# A Helical Minibinder for a pRiA4b Orf3-like Protein

The target is a plasmid pRiA4b Orf3-like domain-containing protein from Chryseobacterium, or possibly one domain of it.

Target sequence: MIEENLIQFKIHILGISPQIFRRFVVSDKTTIEQLHHLIQIIMGWDGYFLHEFHIWGRFYGSSFSNDCEVPLSHFDFKEKDKFTYTYNFYEFWEHELRIERIYPLGSSSHYPKVIAGKRACPIEGIGGAKYYEEAITRQLLWCYDMLQEVAESIEDKKFPDIDFDEVPSWYLHHNSERFDKGRINKALNKLYQKNGDPDFWYTLGDYSEFLAQ

Its site comprises a largely hydrophobic helix from Gln139 to Glu155, a loop bearing Phe159, Pro160 and Phe164, and a more polar stretch from His173 to Arg178. The binder, 72 residues long, lays two helices against this surface.

Starting binder: NELFERALELEEKKEELEEKVDEFAEEEEENDGDNSYSKKLLKIVKQFFSRLDNWLDRLRDEAEEKEEEEEE

Co-folded model of the target and the binder:
């Protein structure tokens, strides 16, 4: 029997250009349900909405009673194969996953991990991919207005009085162009360190412990 | 398009805003008492300049992609 393999995926969000993407590596023993959890951590999302995978005409996920414990090795993927992942059926965050490489697990291999990416993943609640650019533009304009108010206060020798509560909190910290590989891999590492506890995967419904830090 | 034109307008104003923010930061440090609000404000302001630069770079990348597509 061939040893356990690693799969390198590229995932990107459909409908956004330039692409928001991540390259990541997982074991082919990873199940479809586990893959969903990994994608949520990689995207920086909370996992509260329904999801589905569409793989060769069959659906897996929250709304389907297919075998969610099916490992990725079951599909006998080849390089360049692809399938879709949709999260949140109100906003429809559609993704394409592409198999880039399949290779044997080595003794020094580290997985799961993100190895590359571009841009920040969108904030949940923006309304979907087609509304994301407008949301970022509104954030930037608010930031510009705030900076102009600070400059005017300084010129008038007045203390700035900025109301940070007038906007959603993500306005203050979201940078649409920043990819933080280290933070994502720290979260994945916490997840992997608990691997080997058979109940571990069933307790991952709340990802806030892994994402907000 | 409209996003590209906004990028050009923001770029023109960036240097003036950076100078004024730096003046504010220097004055607060010199007059420092309890300055937790001023430190929070300075951090946010500097992060916003970084965001402006990244956003402008992305808009330039989009303009270059469209020019390449039109030349085909």
């Amino acid at each position: 029997m061939i040893e356990e393999n690693l799969i390198q995926f590229k995932i990107h969000i459909l409908g956004i250009s330039p692409q928001i993407f991540r390259r990541f590596v997982v074991s082919d023993k990873t199940t479809i349900e586990q893959l969903h959890h990994l994608i949520q951590i990689i995207m920086g999302w909370d996992g509260y909405f329904l999801h589905e995978f569409h793989i060769w005409g069959r659906f897996y996920g929250s709304s389907f009673s297919n075998d969610c414990e099916v490992p990725l090795s079951h599909f006998d993927f080849k390089e360049k194969d692809k399938f879709t992942y949709t999260y949140n059926f109100y906003e429809f965050w559609e993704h394409e996953l592409r198999i880039e490489r399949i290779y044997p697990l080595g003794s020094s291999s580290h997985y799961p991990k993100v190895i590359a990416g571009k841009r920040a993943c969108p904030i949940e609640g923006i309304g979907g991919a087609k509304y994301y650019e407008e949301a970022i533009t509104r954030q930037l304009l608010w930031c510009y207005d705030m900076l102009q108010e600070v400059a005017e206060s300084i010129e008038d020798k007045k203390f700035p009085d900025i109301d940070f509560d007038e906007v959603p909190s993500w306005y203050l910290h979201h940078n649409s162009e920043r990819f933080d590989k280290g933070r994502i891999n720290k979260a994945l590492n916490k997840l992997y360190q608990k691997n080997g506890d058979p109940d571990f995967w069933y307790t991952l419904g709340d990802y806030s412990e892994f994402l907000a830090q | 398009n409209e996003l590209f034109e906004r990028a050009l307008e923001l770029e023109e104003k960036k240097e003036e805003l950076e100078e004024k923010v730096d003046e504010f930061a220097e004055e607060e440090e010199e007059n420092d008492g309890d300055n937790s609000y001023s430190k929070k404000l300075l951090k946010i302001v500097k992060q916003f300049f970084s965001r402006l630069d990244n956003w402008l770079d992305r808009l330039r990348d989009e303009a270059e992609e469209k020019e390449e597509e039109e030349e085909e």

All structures and binding outcomes here are computed, not measured, and may be mistaken. Each trial mutates the best design so far, called the parent. Mutated residues always belong to the binder.

## Leu17 to Lys

Leu17, on the first helix, packs against the target's Leu147 and Ala151. Per the model, lysine here probably lowers affinity, and the parent stays. No reliable pose emerges, plausibly because a charge is costly to bury against this nonpolar patch.

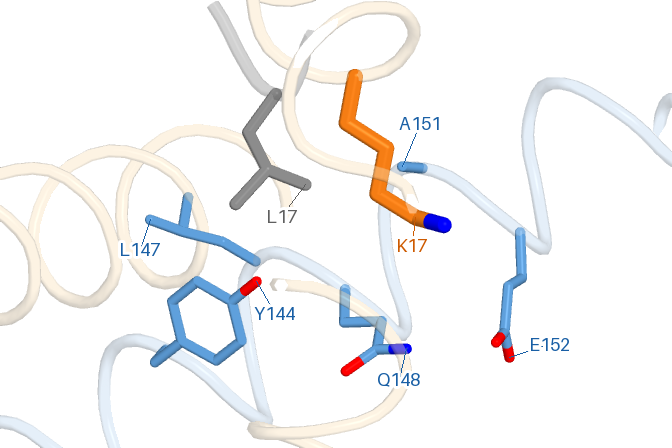
Leu17 to Lys, overlaid on the parent's pose near target Leu147 and Ala151, with the old side chain gray, the new one orange and target residues blue. Here and below, any dashes link polar atoms that lie close in one sampled model; only those that persist from model to model count as bonds in the text.

## Phe24 to Trp and Arg51 to Ile

Phe24, on the first helix, touches target Ile154 and Pro160. Arg51, on the second, hydrogen-bonds to the target backbone at Tyr171, Leu172 and His174 and lies against His173 and Asn175. The predicted call is better, and the pair becomes the parent.

The larger Trp24 also reaches Phe159. Ile51 retains only Asn175, while binder Gln47 gains a hydrogen bond to the His173 backbone and binder Lys20 loses its salt bridge to Glu155. Broader aromatic packing may help, but the mutations cannot be credited separately.

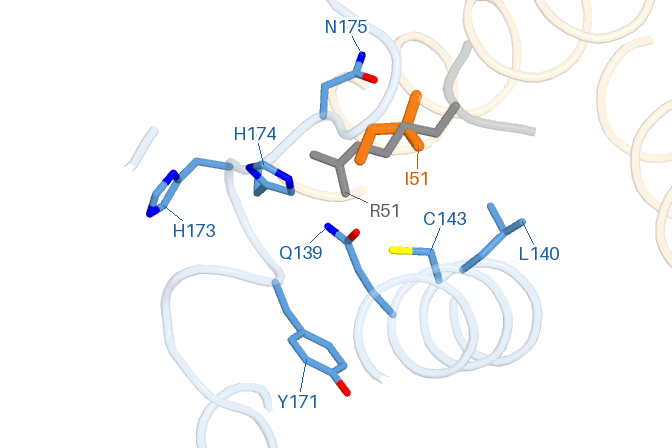
Arg51 to Ile, with target Tyr171, His173, His174 and Asn175.

## Tyr37 to Met and Ile51 to Leu

Tyr37, on the second helix, packs against target Phe159 and Phe164 and hydrogen-bonds to the backbone of Pro160 and Ile162. Ile51 touches Asn175. With both mutations, the binder likely ranks below the parent, which is kept.

Leu51 still meets Asn175, but Met37 holds only Phe159, and binder Gln47 leaves His173. Losing tyrosine's ring and hydroxyl is a plausible cause, though not an isolated one.

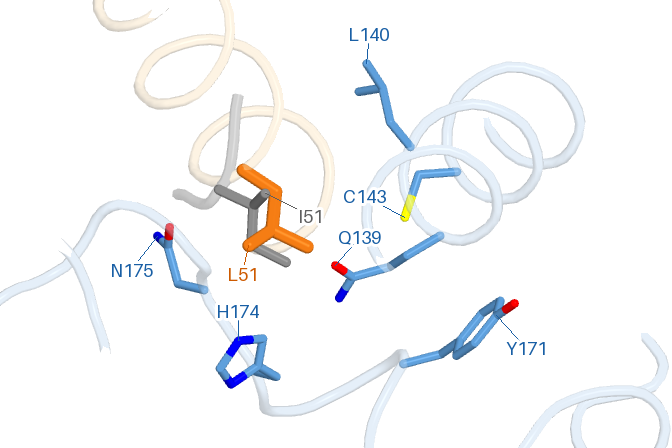
Ile51 to Leu, with target Cys143, His174 and Asn175.

## Ser50 to Asp

Ser50, on the second helix, only grazes target Asn175. Upon mutation, the complex is predicted to form more readily, and Asp50 is carried forward. Its backbone hydrogen-bonds to Asn175, and binder Asn54 now packs there too. The carboxylate may suit the nearby target Arg178, although no salt bridge appears.

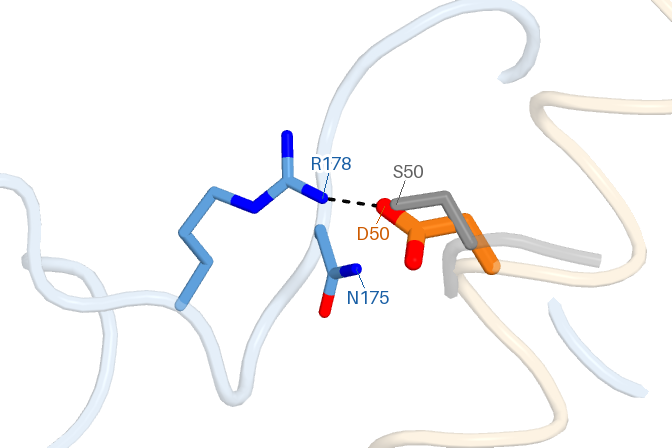
Ser50 to Asp, with target Asn175 and Arg178.

## Trp55 to Ile

Trp55, on the second helix, rests on target Leu140. The model suggests that isoleucine weakens binding, so tryptophan stays. Ile55 touches Glu177 instead, and binder Phe48 loses Trp142, Met146 and Leu172. The broad indole probably covers Leu140 in a way the shorter side chain cannot.

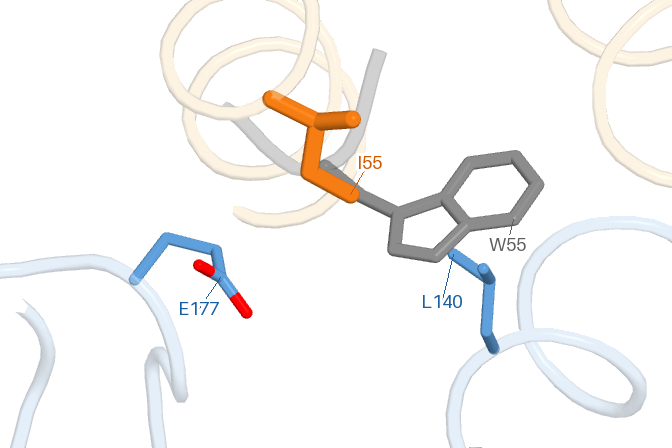
Trp55 to Ile, with target Leu140 and Glu177.

## Phe49 to Tyr

Phe49, on the second helix, packs against target Leu147. The computed verdict is no real difference, and the parent stands. Tyr49 makes the same contact, its hydroxyl apparently tolerated without finding a partner.

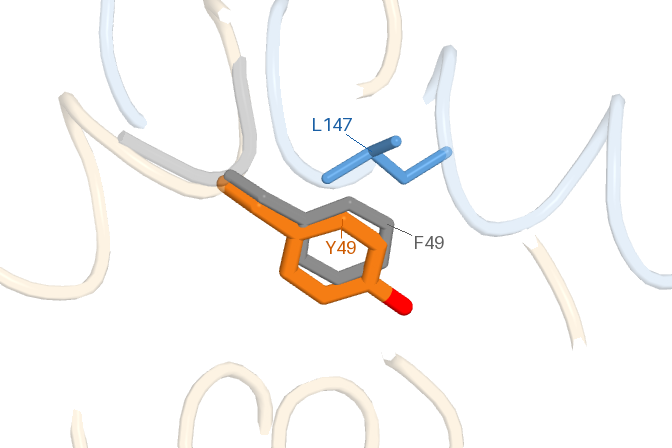
Phe49 to Tyr, with target Leu147.

## Lys20 to Ile

Lys20, on the first helix, lies against target Ile154. With isoleucine, the binder is expected to rank below the parent, and the mutation is dropped. Ile20 still touches Ile154, while binder Glu28 loses Phe159. Lysine's flexibility or its charge, near target Glu155, may matter more than added hydrophobicity.

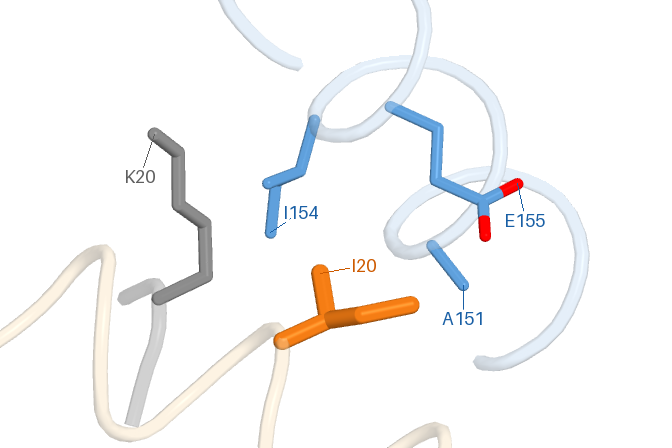
Lys20 to Ile, with target Ala151, Ile154 and Glu155.

## Arg6 to Phe, Leu17 to Ile and Ser38 to Ile

On the first helix, Arg6 touches target Tyr144, and Leu17 now touches Val150 and Ala151. Ser38, on the second, brushes Phe159. Upon all three mutations, the modelled complex forms about as readily, and the parent is retained.

Phe6 keeps Tyr144, Ile17 meets Ala151 and Ile154, and Ile38 packs against Phe159. Binder Asp50 and Asn54 lose Asn175, so gains and losses may cancel.

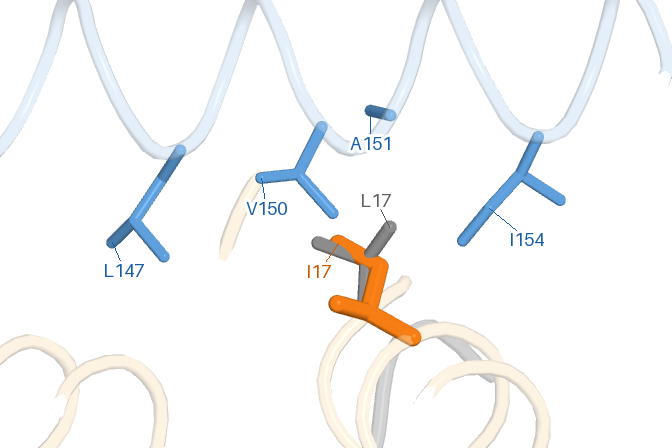
Leu17 to Ile, with target Val150, Ala151 and Ile154.

## Leu3 to Ile

Leu3, at the start of the first helix, contacts target Leu141 and Tyr144. According to the model, isoleucine probably reduces affinity, and leucine remains. Ile3 keeps only Leu141, and binder Asp50 and Asn54 lose Asn175. Branching closer to the backbone may leave the side chain poorly shaped to reach Tyr144.

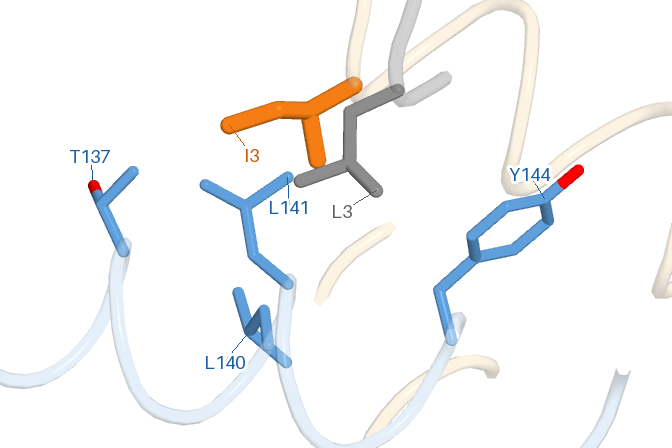
Leu3 to Ile, with target Leu141 and Tyr144.

## Ile44 to Thr

Ile44, on the second helix, packs against target Phe164. The prediction is better binding, and this variant becomes the parent. Thr44, smaller and more polar, touches the same residue, so the contacts do not explain the gain.

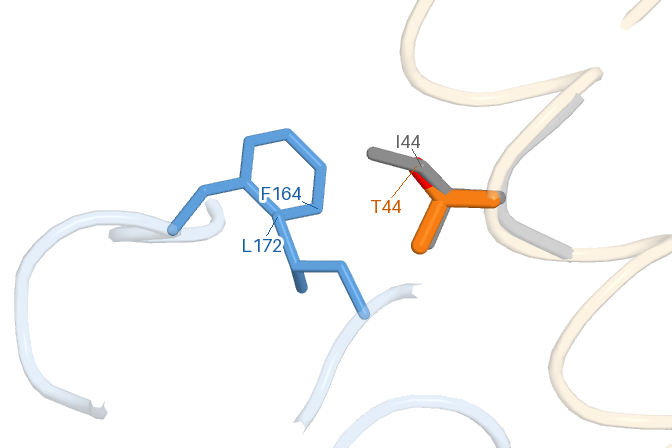
Ile44 to Thr, with target Phe164 and Leu172.

## Asn54 to Asp

Asn54, on the second helix, touches target Asn175 and Glu177. With aspartate, the binder likely ranks alongside the parent, which stays. Asp54 adds a hydrogen bond to Asn175 and a salt bridge to Arg178. Desolvation and repulsion from Glu177 may offset these attractions.

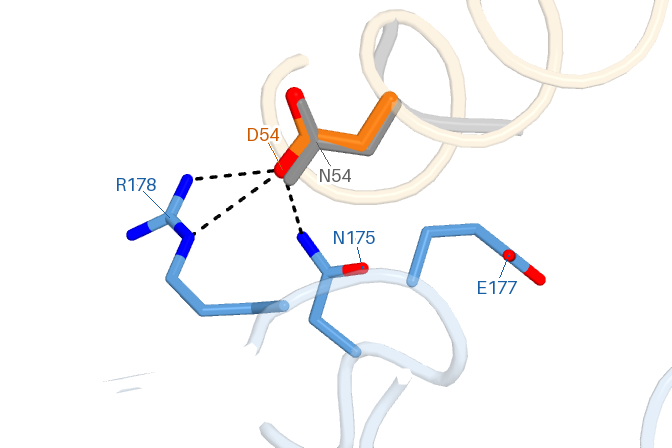
Asn54 to Asp, with target Asn175, Glu177 and Arg178.

## Leu3 to His, Leu10 to Phe and Tyr37 to Trp

Leu3 contacts target Leu140, Leu141 and Tyr144, while Leu10, on the same helix, contacts Tyr144 and Leu147. Tyr37 packs against Phe159 and Phe164 and bonds to the Pro160 and Ile162 backbone. Upon these mutations, the complex is predicted to form far less readily, and none is kept.

His3 trades Leu140 and Tyr144 for Thr137, and Phe10 adds Gln148. Trp37 loses Phe159 and the hydrogen bond to Pro160. Poorer fit at positions 3 and 37 could each contribute, but the blame cannot be divided.

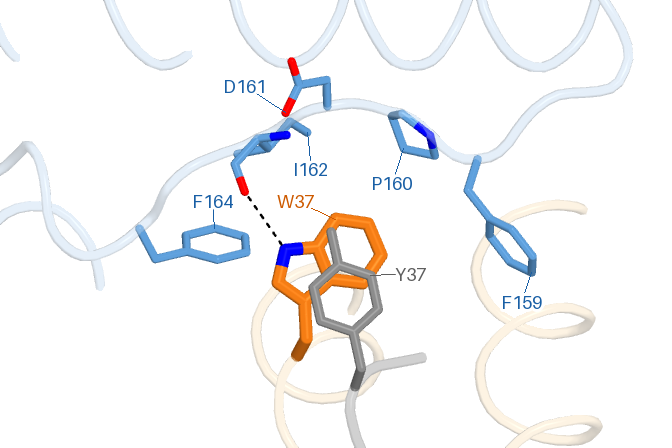
Tyr37 to Trp, with target Phe159, Pro160, Ile162 and Phe164.

## Lys20 to Phe

Lys20 rests against target Ile154. Per the model, phenylalanine probably lowers affinity, and the parent is unchanged. Phe20 keeps Ile154 and adds Ser153, so lost packing is not the explanation. As with isoleucine, removing a flexible, charged side chain may be the cost.

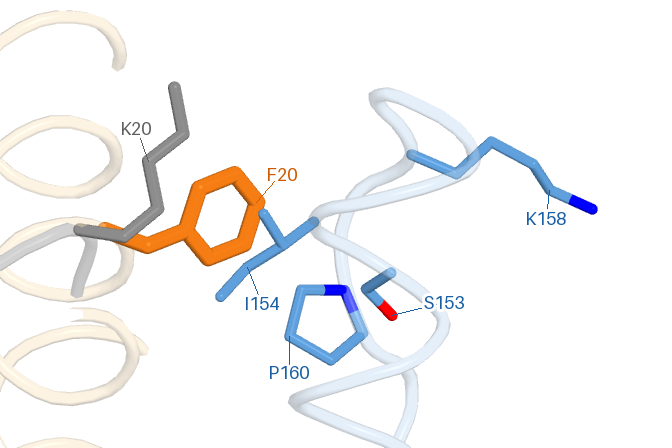
Lys20 to Phe, with target Ser153 and Ile154.

## Trp24 to Ile

Trp24 spans target Ile154, Phe159 and Pro160. The computed call for isoleucine is far worse, so the parent stands. Ile24 reaches only Ile154, and the binder adopts a different pose. The indole seems to fix the binder's position by bridging the target's helix and loop.

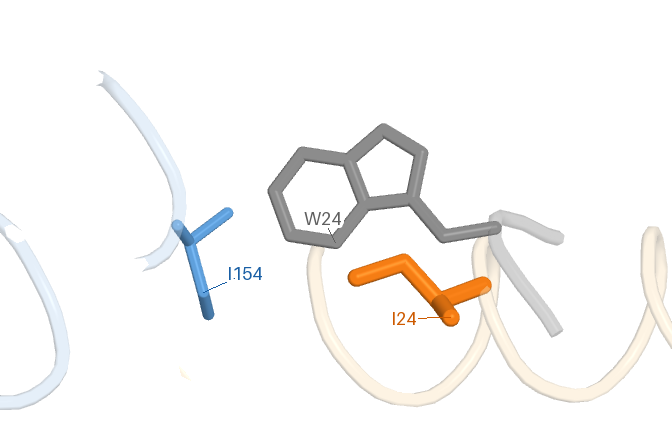
Trp24 to Ile, with target Ile154 and the parent overlaid on the variant's pose.

## Phe48 to Ile

Phe48, on the second helix, contacts target Trp142, Cys143, Met146, Leu147 and Leu172. With isoleucine, the binder is expected to rank level with the parent, which is retained. Ile48 loses only Leu172, and binder Leu41 gains Phe164. Despite its broad contacts, the aromatic ring appears dispensable.

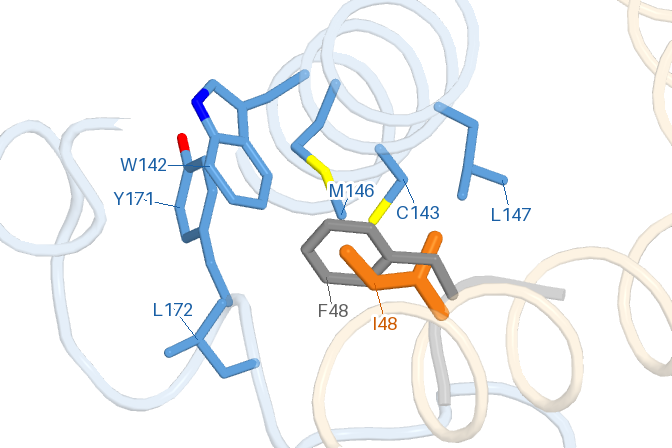
Phe48 to Ile, with target Trp142, Cys143, Met146, Leu147 and Leu172.

## Trp24 to Leu

Trp24 lies across target Ile154, Phe159 and Pro160. Upon mutation to leucine, the modelled complex forms far less readily, and tryptophan is kept. Leu24 scarcely reaches Ile154, the pose shifts, and binder Leu3 loses Leu141 and Tyr144. Hydrophobicity without sufficient reach is apparently not enough.

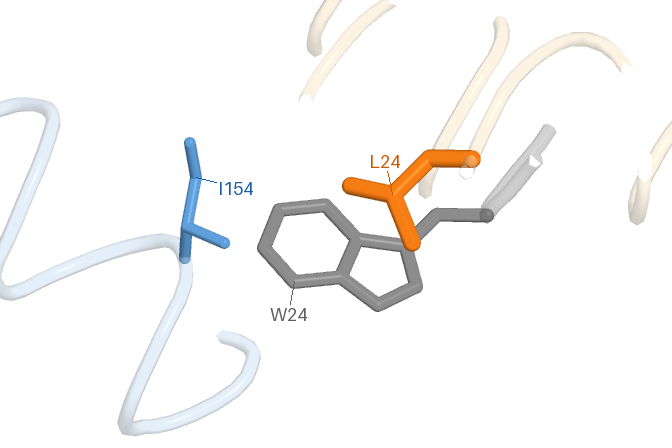
Trp24 to Leu, with target Ile154 and the parent overlaid on the variant's pose.

## Trp24 to His

Histidine replaces the indole that covers target Ile154, Phe159 and Pro160. The model indicates that affinity probably falls sharply, and the parent stays. His24 only skims Ile154, the pose moves, and binder Leu3 and Arg6 leave Tyr144. A small, polar ring seems unable to supply the nonpolar surface this patch needs.

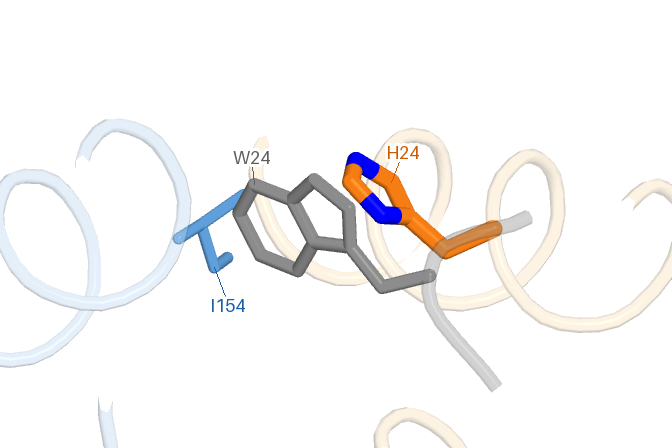
Trp24 to His, with target Ile154 and the parent overlaid on the variant's pose.

## Asn31 to Lys, Phe48 to Ala and Asn54 to Asp

Asn31, on the first helix, has no stable target contact. Phe48 touches target Trp142, Cys143, Met146, Leu147 and Leu172, and Asn54 touches Asn175 and Glu177. The predicted call is better, and all three mutations are carried forward.

Lys31 also lacks a stable contact, and Asp54 again bonds to Asn175 and Arg178. Ala48 keeps Cys143 and Leu147, while binder Ile51 and Leu52 gain Cys143. Removing bulk may let the helix settle closer. However, Asp54 alone made little predicted difference and the other two were not tested singly, so the credit is unresolved.

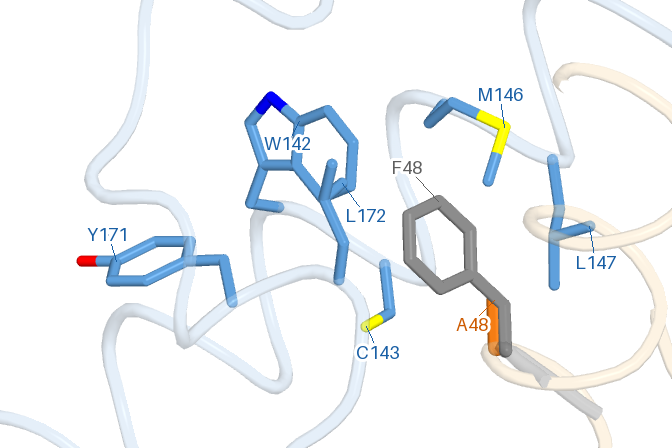
Phe48 to Ala, with target Trp142, Cys143, Met146, Leu147 and Leu172.

## The final design

The best design overall carries Trp24, Lys31, Thr44, Ala48, Asp50, Ile51 and Asp54. It is predicted to bind far better than the starting design, with a confidently modelled interface.

Final binder: NELFERALELEEKKEELEEKVDEWAEEEEEKDGDNSYSKKLLKTVKQAFDILDDWLDRLRDEAEEKEEEEEE

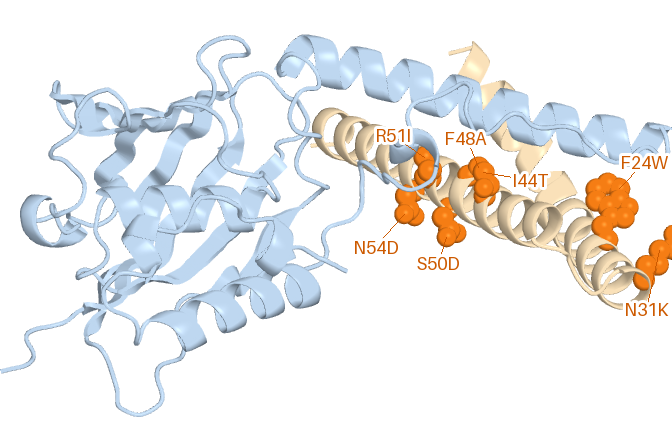
The whole final complex, with the target pale blue, the binder pale orange and side chains that differ from the start as orange spheres.

## What this target wants

The predictions most strongly favor a large aromatic at binder position 24, where tryptophan spans target Ile154, Phe159 and Pro160. Along the target's helix, they favor leucine at 3, an aliphatic residue at 17, lysine at 20 and tryptophan at 55. Tyrosine at 37 pairs ring packing with hydrogen bonds to the loop's backbone, though its replacements were tested only in combination.

On the second helix, the predictions favor threonine at 44 and aspartate at 50, although the latter's bond to Asn175 is absent from the final model. Isoleucine at 51 and alanine at 48 enter only alongside other mutations. Position 49 accepts phenylalanine or tyrosine, and 54 asparagine or aspartate.

The changes to avoid, by these predictions, are isoleucine, leucine or histidine at 24, lysine at 17, isoleucine at 3 or 55, and hydrophobic replacements at 20. Extra bulk or an extra salt bridge does not by itself ensure stronger predicted binding.